The target is a response regulator receiver protein from Betaproteobacteria, possibly a single domain of a longer chain. The site combines a helical surface with neighbouring loops, and our binder is a 93-residue minibinder with three helices.

Target sequence: MVQRILIIEDEPSIAELIAVNVAHAGYESQRALQTDEAILLMASSLPDLIILDWMLPGKSGVQFAKDLRADLRTSATPILMLTAKGEELDKVAGLDAGADDYVTKPFSPKELIARVKALLRRYEVAPNEKPIAIRPLSLDQIAHRVFFF

Starting binder: DRRRRRLERLYEEYLDAYEEFFDAQNEYIARSRRGGLPPDDILELRAALTAVLYSGNPPPDMDRFVSDDILREYDRLYRRYFRAFERYKRARR

Structure prediction before any mutation:
């Protein structure tokens, strides 16, 4: 089954550049210009990976990443953050929001694809999912594959 | 097969052109930093070069950071990458 990537990027030229490169790497993709569109697409089908721009109109990409992590349905989906240059602040905020990796714009297509493959391989072979340890057990809190037994 | 090899060749041409432009911009930023350009001006230069990479259009005040010779070189590099990118997209359709 072909793995599917959701690209959340409001600049059409950047979104197309990403889509063309992931297609060449053998993935399918869908594009959303903003978070509302992304939510509708995810309601139809969950992607295997999300490429999420930090700078989006309306809700920021950082806040959207936090929302995805708080929702048990999407909390395990790998997120590759696209950041504007602002170096340490972008990195810290992206990791605090729950991004799995990041790429700074402008990016190398080779680097982008390598990071996409690494994230998909990690989740494909051994899901990198950790129980949330705030409370040892709850029906909703440990809704991941590795919970109560 | 022959179609797949042609698509791969066109993709490689696009990547080579993109990477040449990408590397030229990063080298210019690095040289500007080594030359003492202040951090705020480095940020502004990077944002301007990013706009050129993705749109081919320099922002209005680009000449504060980049000479006409460099602007002509970046226009040439952008046109090569853009044409190679369009050629690959057409062949893939």
């Amino acid at each position: 089954m072909v793995q599917r990537i959701l690209i959340i990027e409001d600049e059409p030229s950047i979104a197309e550049l990403i889509a063309v490169n992931v297609a060449h790497a053998g993935y399918e993709s869908q594009r959303a210009l903003q978070t509302d569109e992304a939510i509708l697409l995810m309601a139809s089908s969950l992607p295997d990976l999300i490429i999420l721009d930090w700078m989006l109109p309306g809700k920021s990409g950082v806040q959207f990443a936090k929302d995805l992590r708080a929702d048990l349905r999407t909390s395990a989906t790998p997120i590759l953050m696209l950041t504007a240059k602002g170096e340490e602040l972008d990195k810290v905020a992206g990791l605090d929001a729950g991004a799995d990796d990041y790429v700074t714009k402008p990016f190398s297509p080779k680097e982008l694809i390598a990071r996409v493959k690494a994230l998909l391989r990690r989740y494909e072979v051994a899901p990198n999912e950790k129980p949330i340890a705030i409370r040892p057990l709850s029906l909703d809190q440990i809704a991941h594959r590795v919970f109560f037994f | 097969d022959r179609r797949r090899r042609r698509l791969e060749r066109l993709y490689e041409e696009y990547l080579d052109a993109y990477e040449e432009f990408f590397d030229a911009q990063n080298e210019y930023i690095a040289r500007s930093r080594r030359g003492g350009l202040p951090p705020d001006d480095i940020l502004e230069l990077r944002a301007a070069l990013t706009a050129v990479l993705y749109s081919g259009n320099p922002p209005p005040d680009m000449d504060r950071f980049v000479s006409d010779d460099i602007l002509r070189e970046y226009d040439r590099l952008y046109r090569r990458y853009f044409r190679a990118f369009e050629r690959y997209k057409r062949a893939r359709r």

Every structure here is computed, and every gain, loss or tie is an estimate rather than a measurement. Each design is compared with the baseline, the best design so far, beginning with the starting binder.

How does Y14I+F22L change binding? On the binder's first helix, Tyr14 packs against target Leu17 and hydrogen-bonds to Asn21, while Phe22 rests on target Pro106 and Phe107.

Prediction: It erodes binding sharply. Ile14 only grazes target Val20, and Leu22 keeps Pro106 but loses Phe107. Both smaller side chains cover less of the target, and either could be responsible.

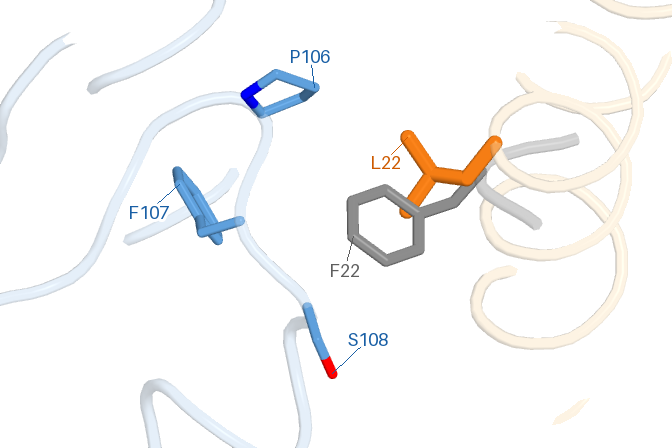
F22L beside target Pro106, Phe107 and Ser108, with the old side chain gray, the new one orange and target residues blue. Dashes in these pictures mark polar contacts in a single prediction; the text follows the consensus of the predictions, so the two can differ.

What happens to affinity with L15F+F22Y? Binder Leu15, also on the first helix, packs against target Pro109 and Lys110, and Phe22 against Pro106 and Phe107.

Prediction: Affinity falls steeply. Both new rings keep those partners, and although binder Tyr88 loses its packing on target His24, the contacts do little to explain so large a drop.

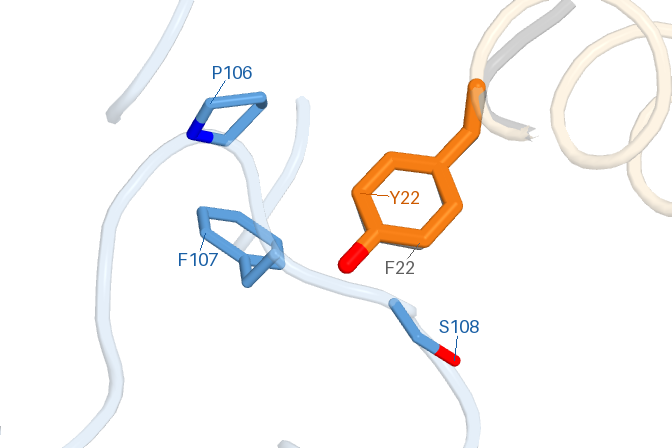
F22Y near target Pro106, Phe107 and Ser108.

Which way does R33K+Y88F shift affinity? Binder Arg33 has no lasting target contact. Tyr88, on the third helix, lies against target Val20 and His24 and hydrogen-bonds to the histidine.

Prediction: Neither way; affinity is about the same, and the baseline stays. Lys33 makes no lasting contact either. Phe88 keeps the packing without the hydrogen bond, suggesting that the hydroxyl is dispensable.

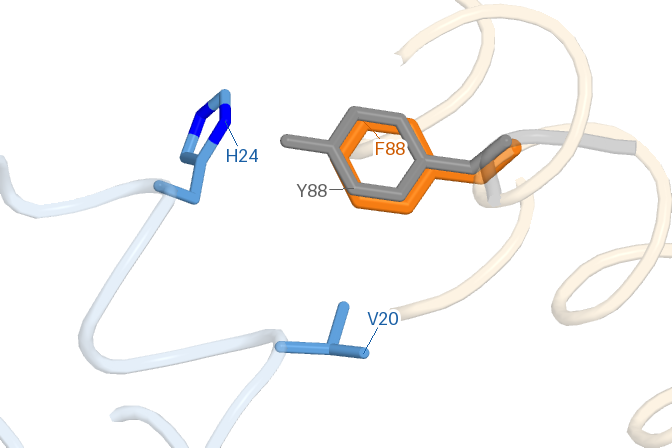
Y88F with target Val20 and His24.

What does Y11L+R92L do to binding? Binder Tyr11, on the first helix, hydrogen-bonds to target Asn21 and packs on His24. Arg92, on the third, touches target Ala23 and hydrogen-bonds to its backbone.

Prediction: It weakens binding greatly. No reliable bound arrangement emerges, so there are no new contacts to read. Leucine side chains cannot supply either hydrogen bond or replace a flat ring, but the cause is unresolved.

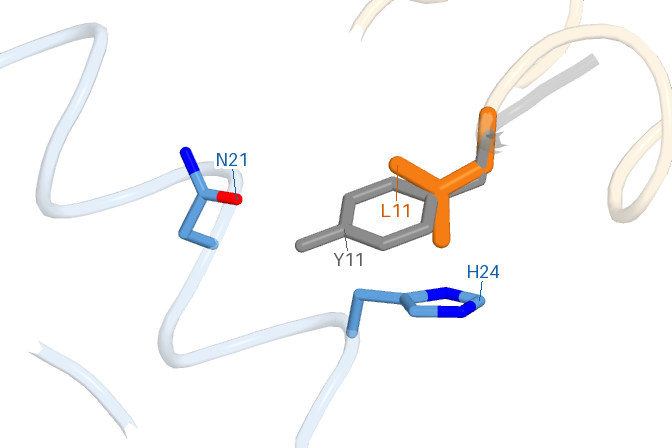
Y11L beside target Asn21 and His24.

How does affinity respond to R46E+D63N? Binder Arg46, on the second helix, lies against target Lys85. Asp63 sits in a binder loop with no steady target contact.

Prediction: Affinity rises, and this design becomes the baseline. Glu46 forms a salt bridge with Lys85, turning a pair of like charges into an attractive one. That is the likeliest reason, since Asn63 still makes no steady contact, though the mutations are not tested separately.

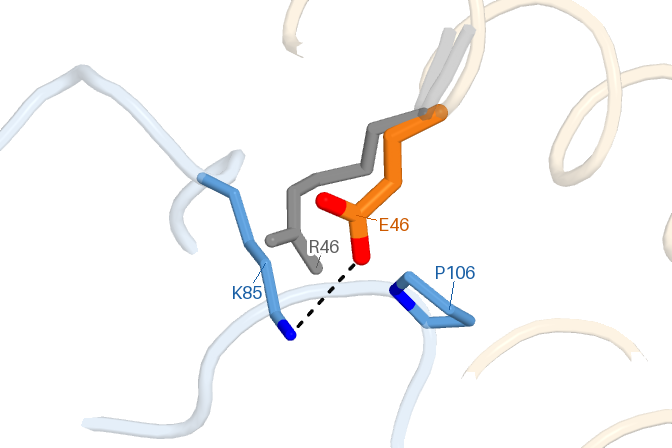
R46E with target Lys85 and Pro106.

In which direction does E46Q+Y54N move affinity? Binder Glu46 holds the new salt bridge. Tyr54, on the same helix, packs against target Ile14, Leu17 and Pro106 and hydrogen-bonds to the Phe107 backbone.

Prediction: Downward, and the baseline stays. Neutral Gln46 touches Lys85 without a salt bridge. Asn54 retains a backbone hydrogen bond to target Ser13 and touches Glu11, but leaves the hydrophobic patch. Both losses plausibly contribute.

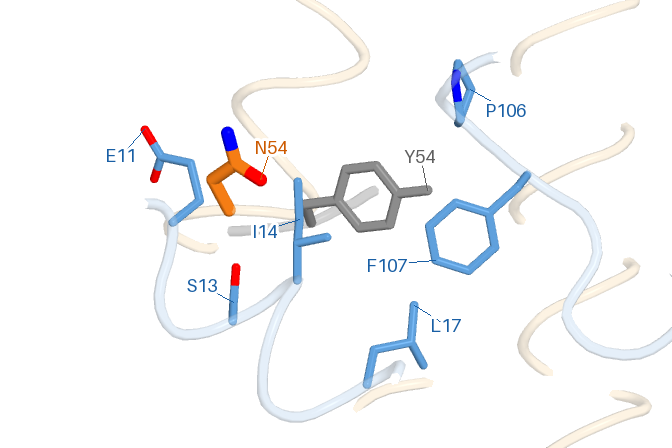
Y54N among target Glu11, Ser13, Ile14, Leu17, Pro106 and Phe107.

How does Y14A+L43S affect binding? Binder Tyr14 contacts target Leu17 and Asn21, while Leu43, on the second helix, just brushes target Lys85 and Gly86.

Prediction: It leaves binding about as is, and neither mutation is kept. Ala14 and Ser43 make no steady contacts, while binder Tyr54 gains packing on target Phe107. Tyr14 appears less essential than it looks, so losing its ring alone probably does not explain the drop with Y14I+F22L.

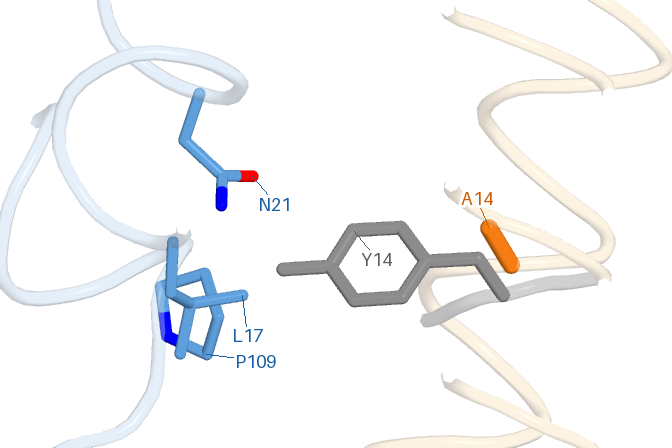
Y14A near target Leu17, Asn21 and Pro109.

What happens to affinity when Y11N+Y14K is introduced? Both binder tyrosines hydrogen-bond to target Asn21, with Tyr11 also packing on His24 and Tyr14 on Leu17.

Prediction: Affinity drops a long way. Asn11 hydrogen-bonds to His24, and Lys14 reaches Val20 and bonds to Asn21, but these polar contacts apparently cannot replace the rings. Since alanine is tolerated at 14, the missing ring at 11 is a suspect, as is the added lysine.

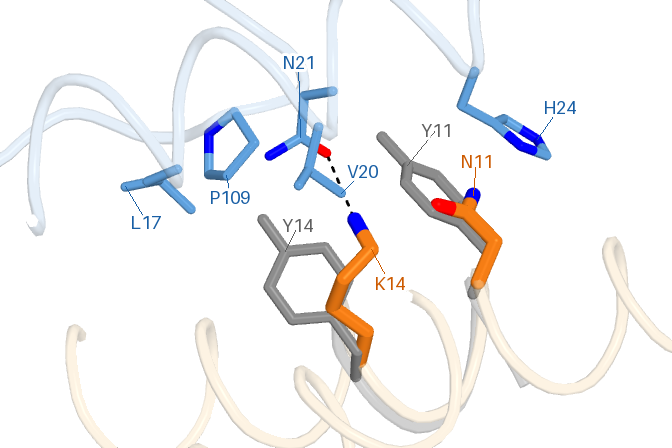
Y11N and Y14K with target Leu17, Val20, Asn21, His24 and Pro109.

Which way does F22E+F85Y push affinity? Binder Phe22 covers target Pro106 and Phe107, and Phe85, on the third helix, packs against target Leu17 and Val20.

Prediction: Down. Glu22 only skims the loop, and binder Tyr18 loses contact with target Leu17. Tyr85 keeps its partners but brings a hydroxyl to a greasy surface. Poorer hydrophobic packing from either mutation could explain the result.

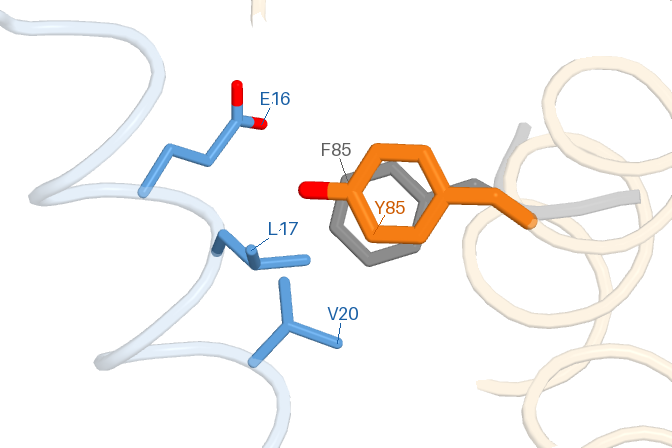
F85Y beside target Glu16, Leu17 and Val20.

How does Y11K+F22W alter binding? Binder Tyr11 meets target Asn21 and His24, and Phe22 meets the loop at Pro106 and Phe107.

Prediction: It erodes binding severely, leaving no dependable model of the complex. Position 11 again loses its ring, and tryptophan's broad, rigid side chain may fit the loop poorly, but neither idea can be checked against contacts.

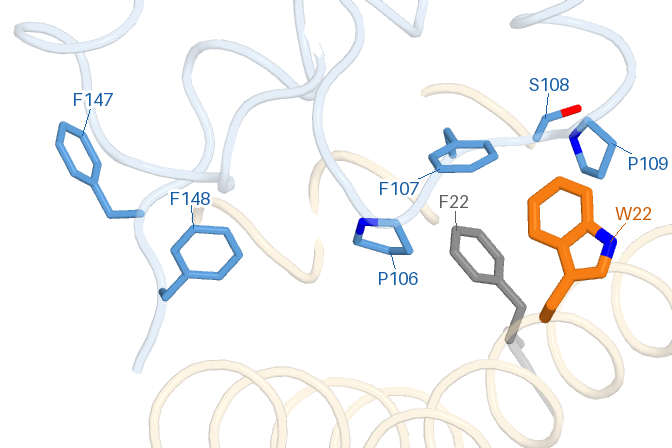
F22W near the target loop from Pro106 to Pro109.

What becomes of affinity with L15F+E46Q? Binder Leu15 sits against target Pro109 and Lys110, and Glu46 pairs with target Lys85.

Prediction: Affinity falls sharply. Gln46 gives up the salt bridge. Phe15 keeps its neighbours, but binder Thr50 loses target Pro106, Tyr54 loses its bond to Phe107, and Arg92 loses its packing on Ala23. Both designs containing L15F fare badly, hinting that extra bulk here disturbs the wider fit.

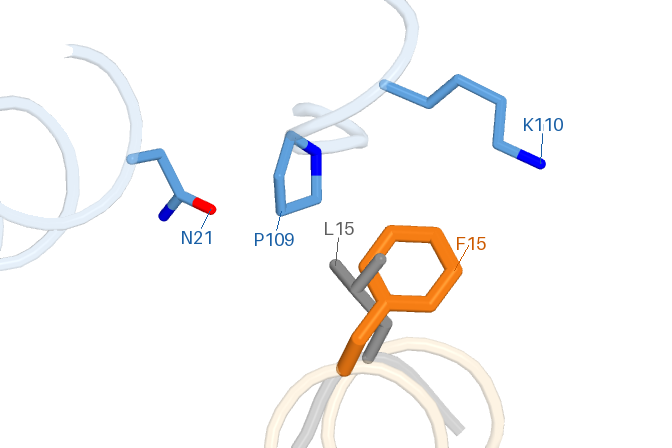
L15F with target Asn21, Pro109 and Lys110.

Where does Y18D+Y88F take affinity? Binder Tyr18, on the first helix, packs between target Leu17 and Pro109 and hydrogen-bonds to the Phe107 backbone. Tyr88 contacts target Val20 and His24.

Prediction: Far downward, with no trustworthy bound structure. Y88F is tolerated in an earlier design, so Y18D is the likelier cause. A short, charged aspartate is a poor substitute for a ring spanning hydrophobic side chains.

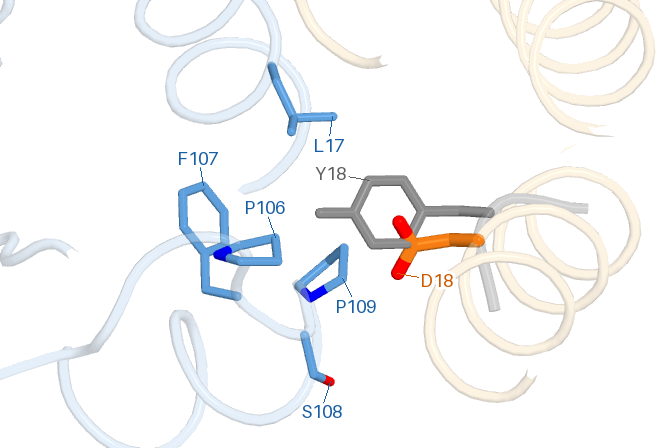
Y18D, laid onto the baseline's pose, with target Leu17 and Pro106 through Pro109.

What does Y14I+L15W do to binding? Binder Tyr14 touches target Leu17 and Asn21, and neighbouring Leu15 touches Pro109 and Lys110.

Prediction: It weakens binding greatly. Ile14 makes no steady contact. Trp15 reaches Leu17 and Asn21 but leaves Lys110, while binder Tyr18 loses Leu17 and Glu8 loses its hydrogen bond to target His24. Crowding at 15 would fit, although isoleucine at 14 also appears only in poor designs.

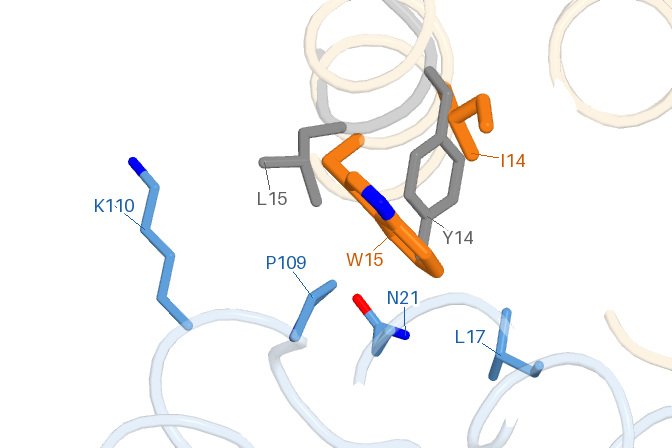
Y14I and L15W with target Leu17, Asn21, Pro109 and Lys110.

How does affinity change with K89R+R92F? On the binder's third helix, Lys89 packs on target Val20 and forms a salt bridge with Glu16. Arg92 hydrogen-bonds to the target's Ala23 backbone.

Prediction: Affinity falls. Arg89 preserves the lysine's contacts, whereas Phe92 touches Ala23 without a hydrogen bond. That missing bond is the visible difference, though the change at 89 may also matter.

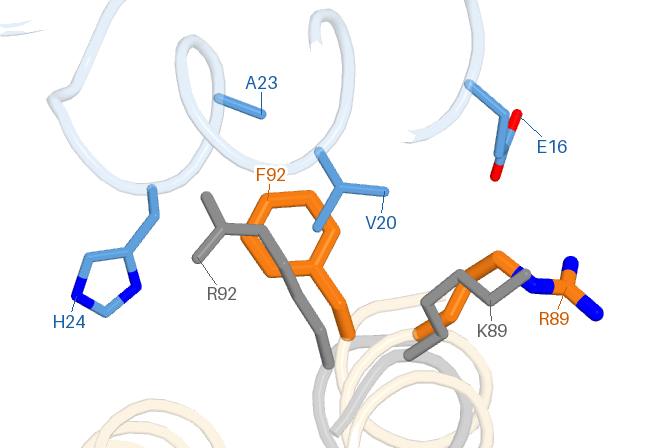
K89R and R92F beside target Glu16, Val20, Ala23 and His24.

In which direction does Y11F+F22R shift affinity? Binder Tyr11 hydrogen-bonds to target Asn21 and packs on His24, while Phe22 lies on target Pro106 and Phe107.

Prediction: Upward, making this the new baseline. Phe11 packs on both Asn21 and His24 without a hydroxyl. Arg22 keeps the loop contacts, adds Ser108 and hydrogen-bonds to the Pro106 backbone. Arginine's flexible stem and hydrogen-bonding tip may suit this loop, but neither mutation can claim the gain alone.

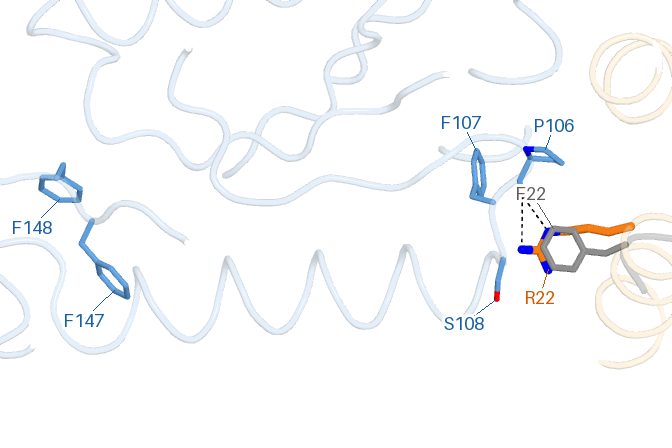
F22R with target Pro106, Phe107 and Ser108.

This design is the best overall. It carries Y11F+F22R+R46E+D63N and is predicted to bind better than the starting binder, with a confidently modelled interface.

Final binder: DRRRRRLERLFEEYLDAYEEFRDAQNEYIARSRRGGLPPDDILELEAALTAVLYSGNPPPDMNRFVSDDILREYDRLYRRYFRAFERYKRARR

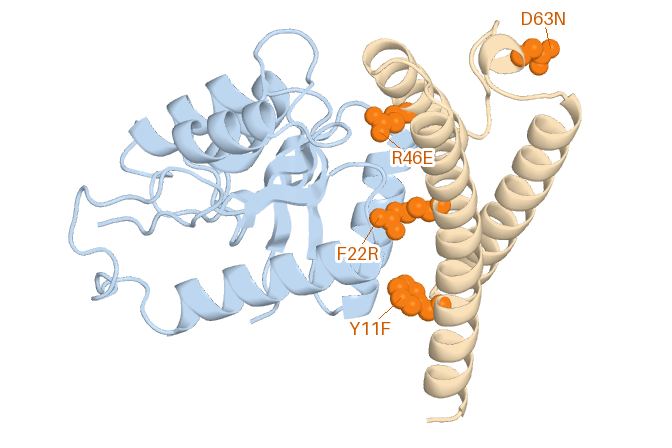
The final complex, with the target pale blue, the binder pale orange and the mutated side chains as orange spheres.

So what does this target want? Because mutations come in pairs, preferences at single positions are inferences. The predictions favor aromatic binder residues over the target's helical surface and adjoining loop: Phe11 and Tyr88 at His24, Phe85 at Leu17 and Val20, and Tyr18 and Tyr54 between Leu17 and the loop. The rings at 11 and 88 seem to matter more than their hydroxyls, while position 14 tolerates alanine.

Around that core, the predictions favor leucine at binder position 15, arginine at 22 against the loop backbone, and a positive residue at 89 facing target Glu16. They also favor glutamate at 46 near target Lys85, although the final model shows contact there without the salt bridge, and binder Asn26 hydrogen-bonds to that lysine.

They disfavor large rings at binder position 15, non-aromatic residues at 11, small polar ones at 18 or 54, and hydrophobic replacements for Arg92. Designs with leucine, tyrosine, glutamate or tryptophan at 22, or isoleucine or lysine at 14, are also all predicted to bind less well.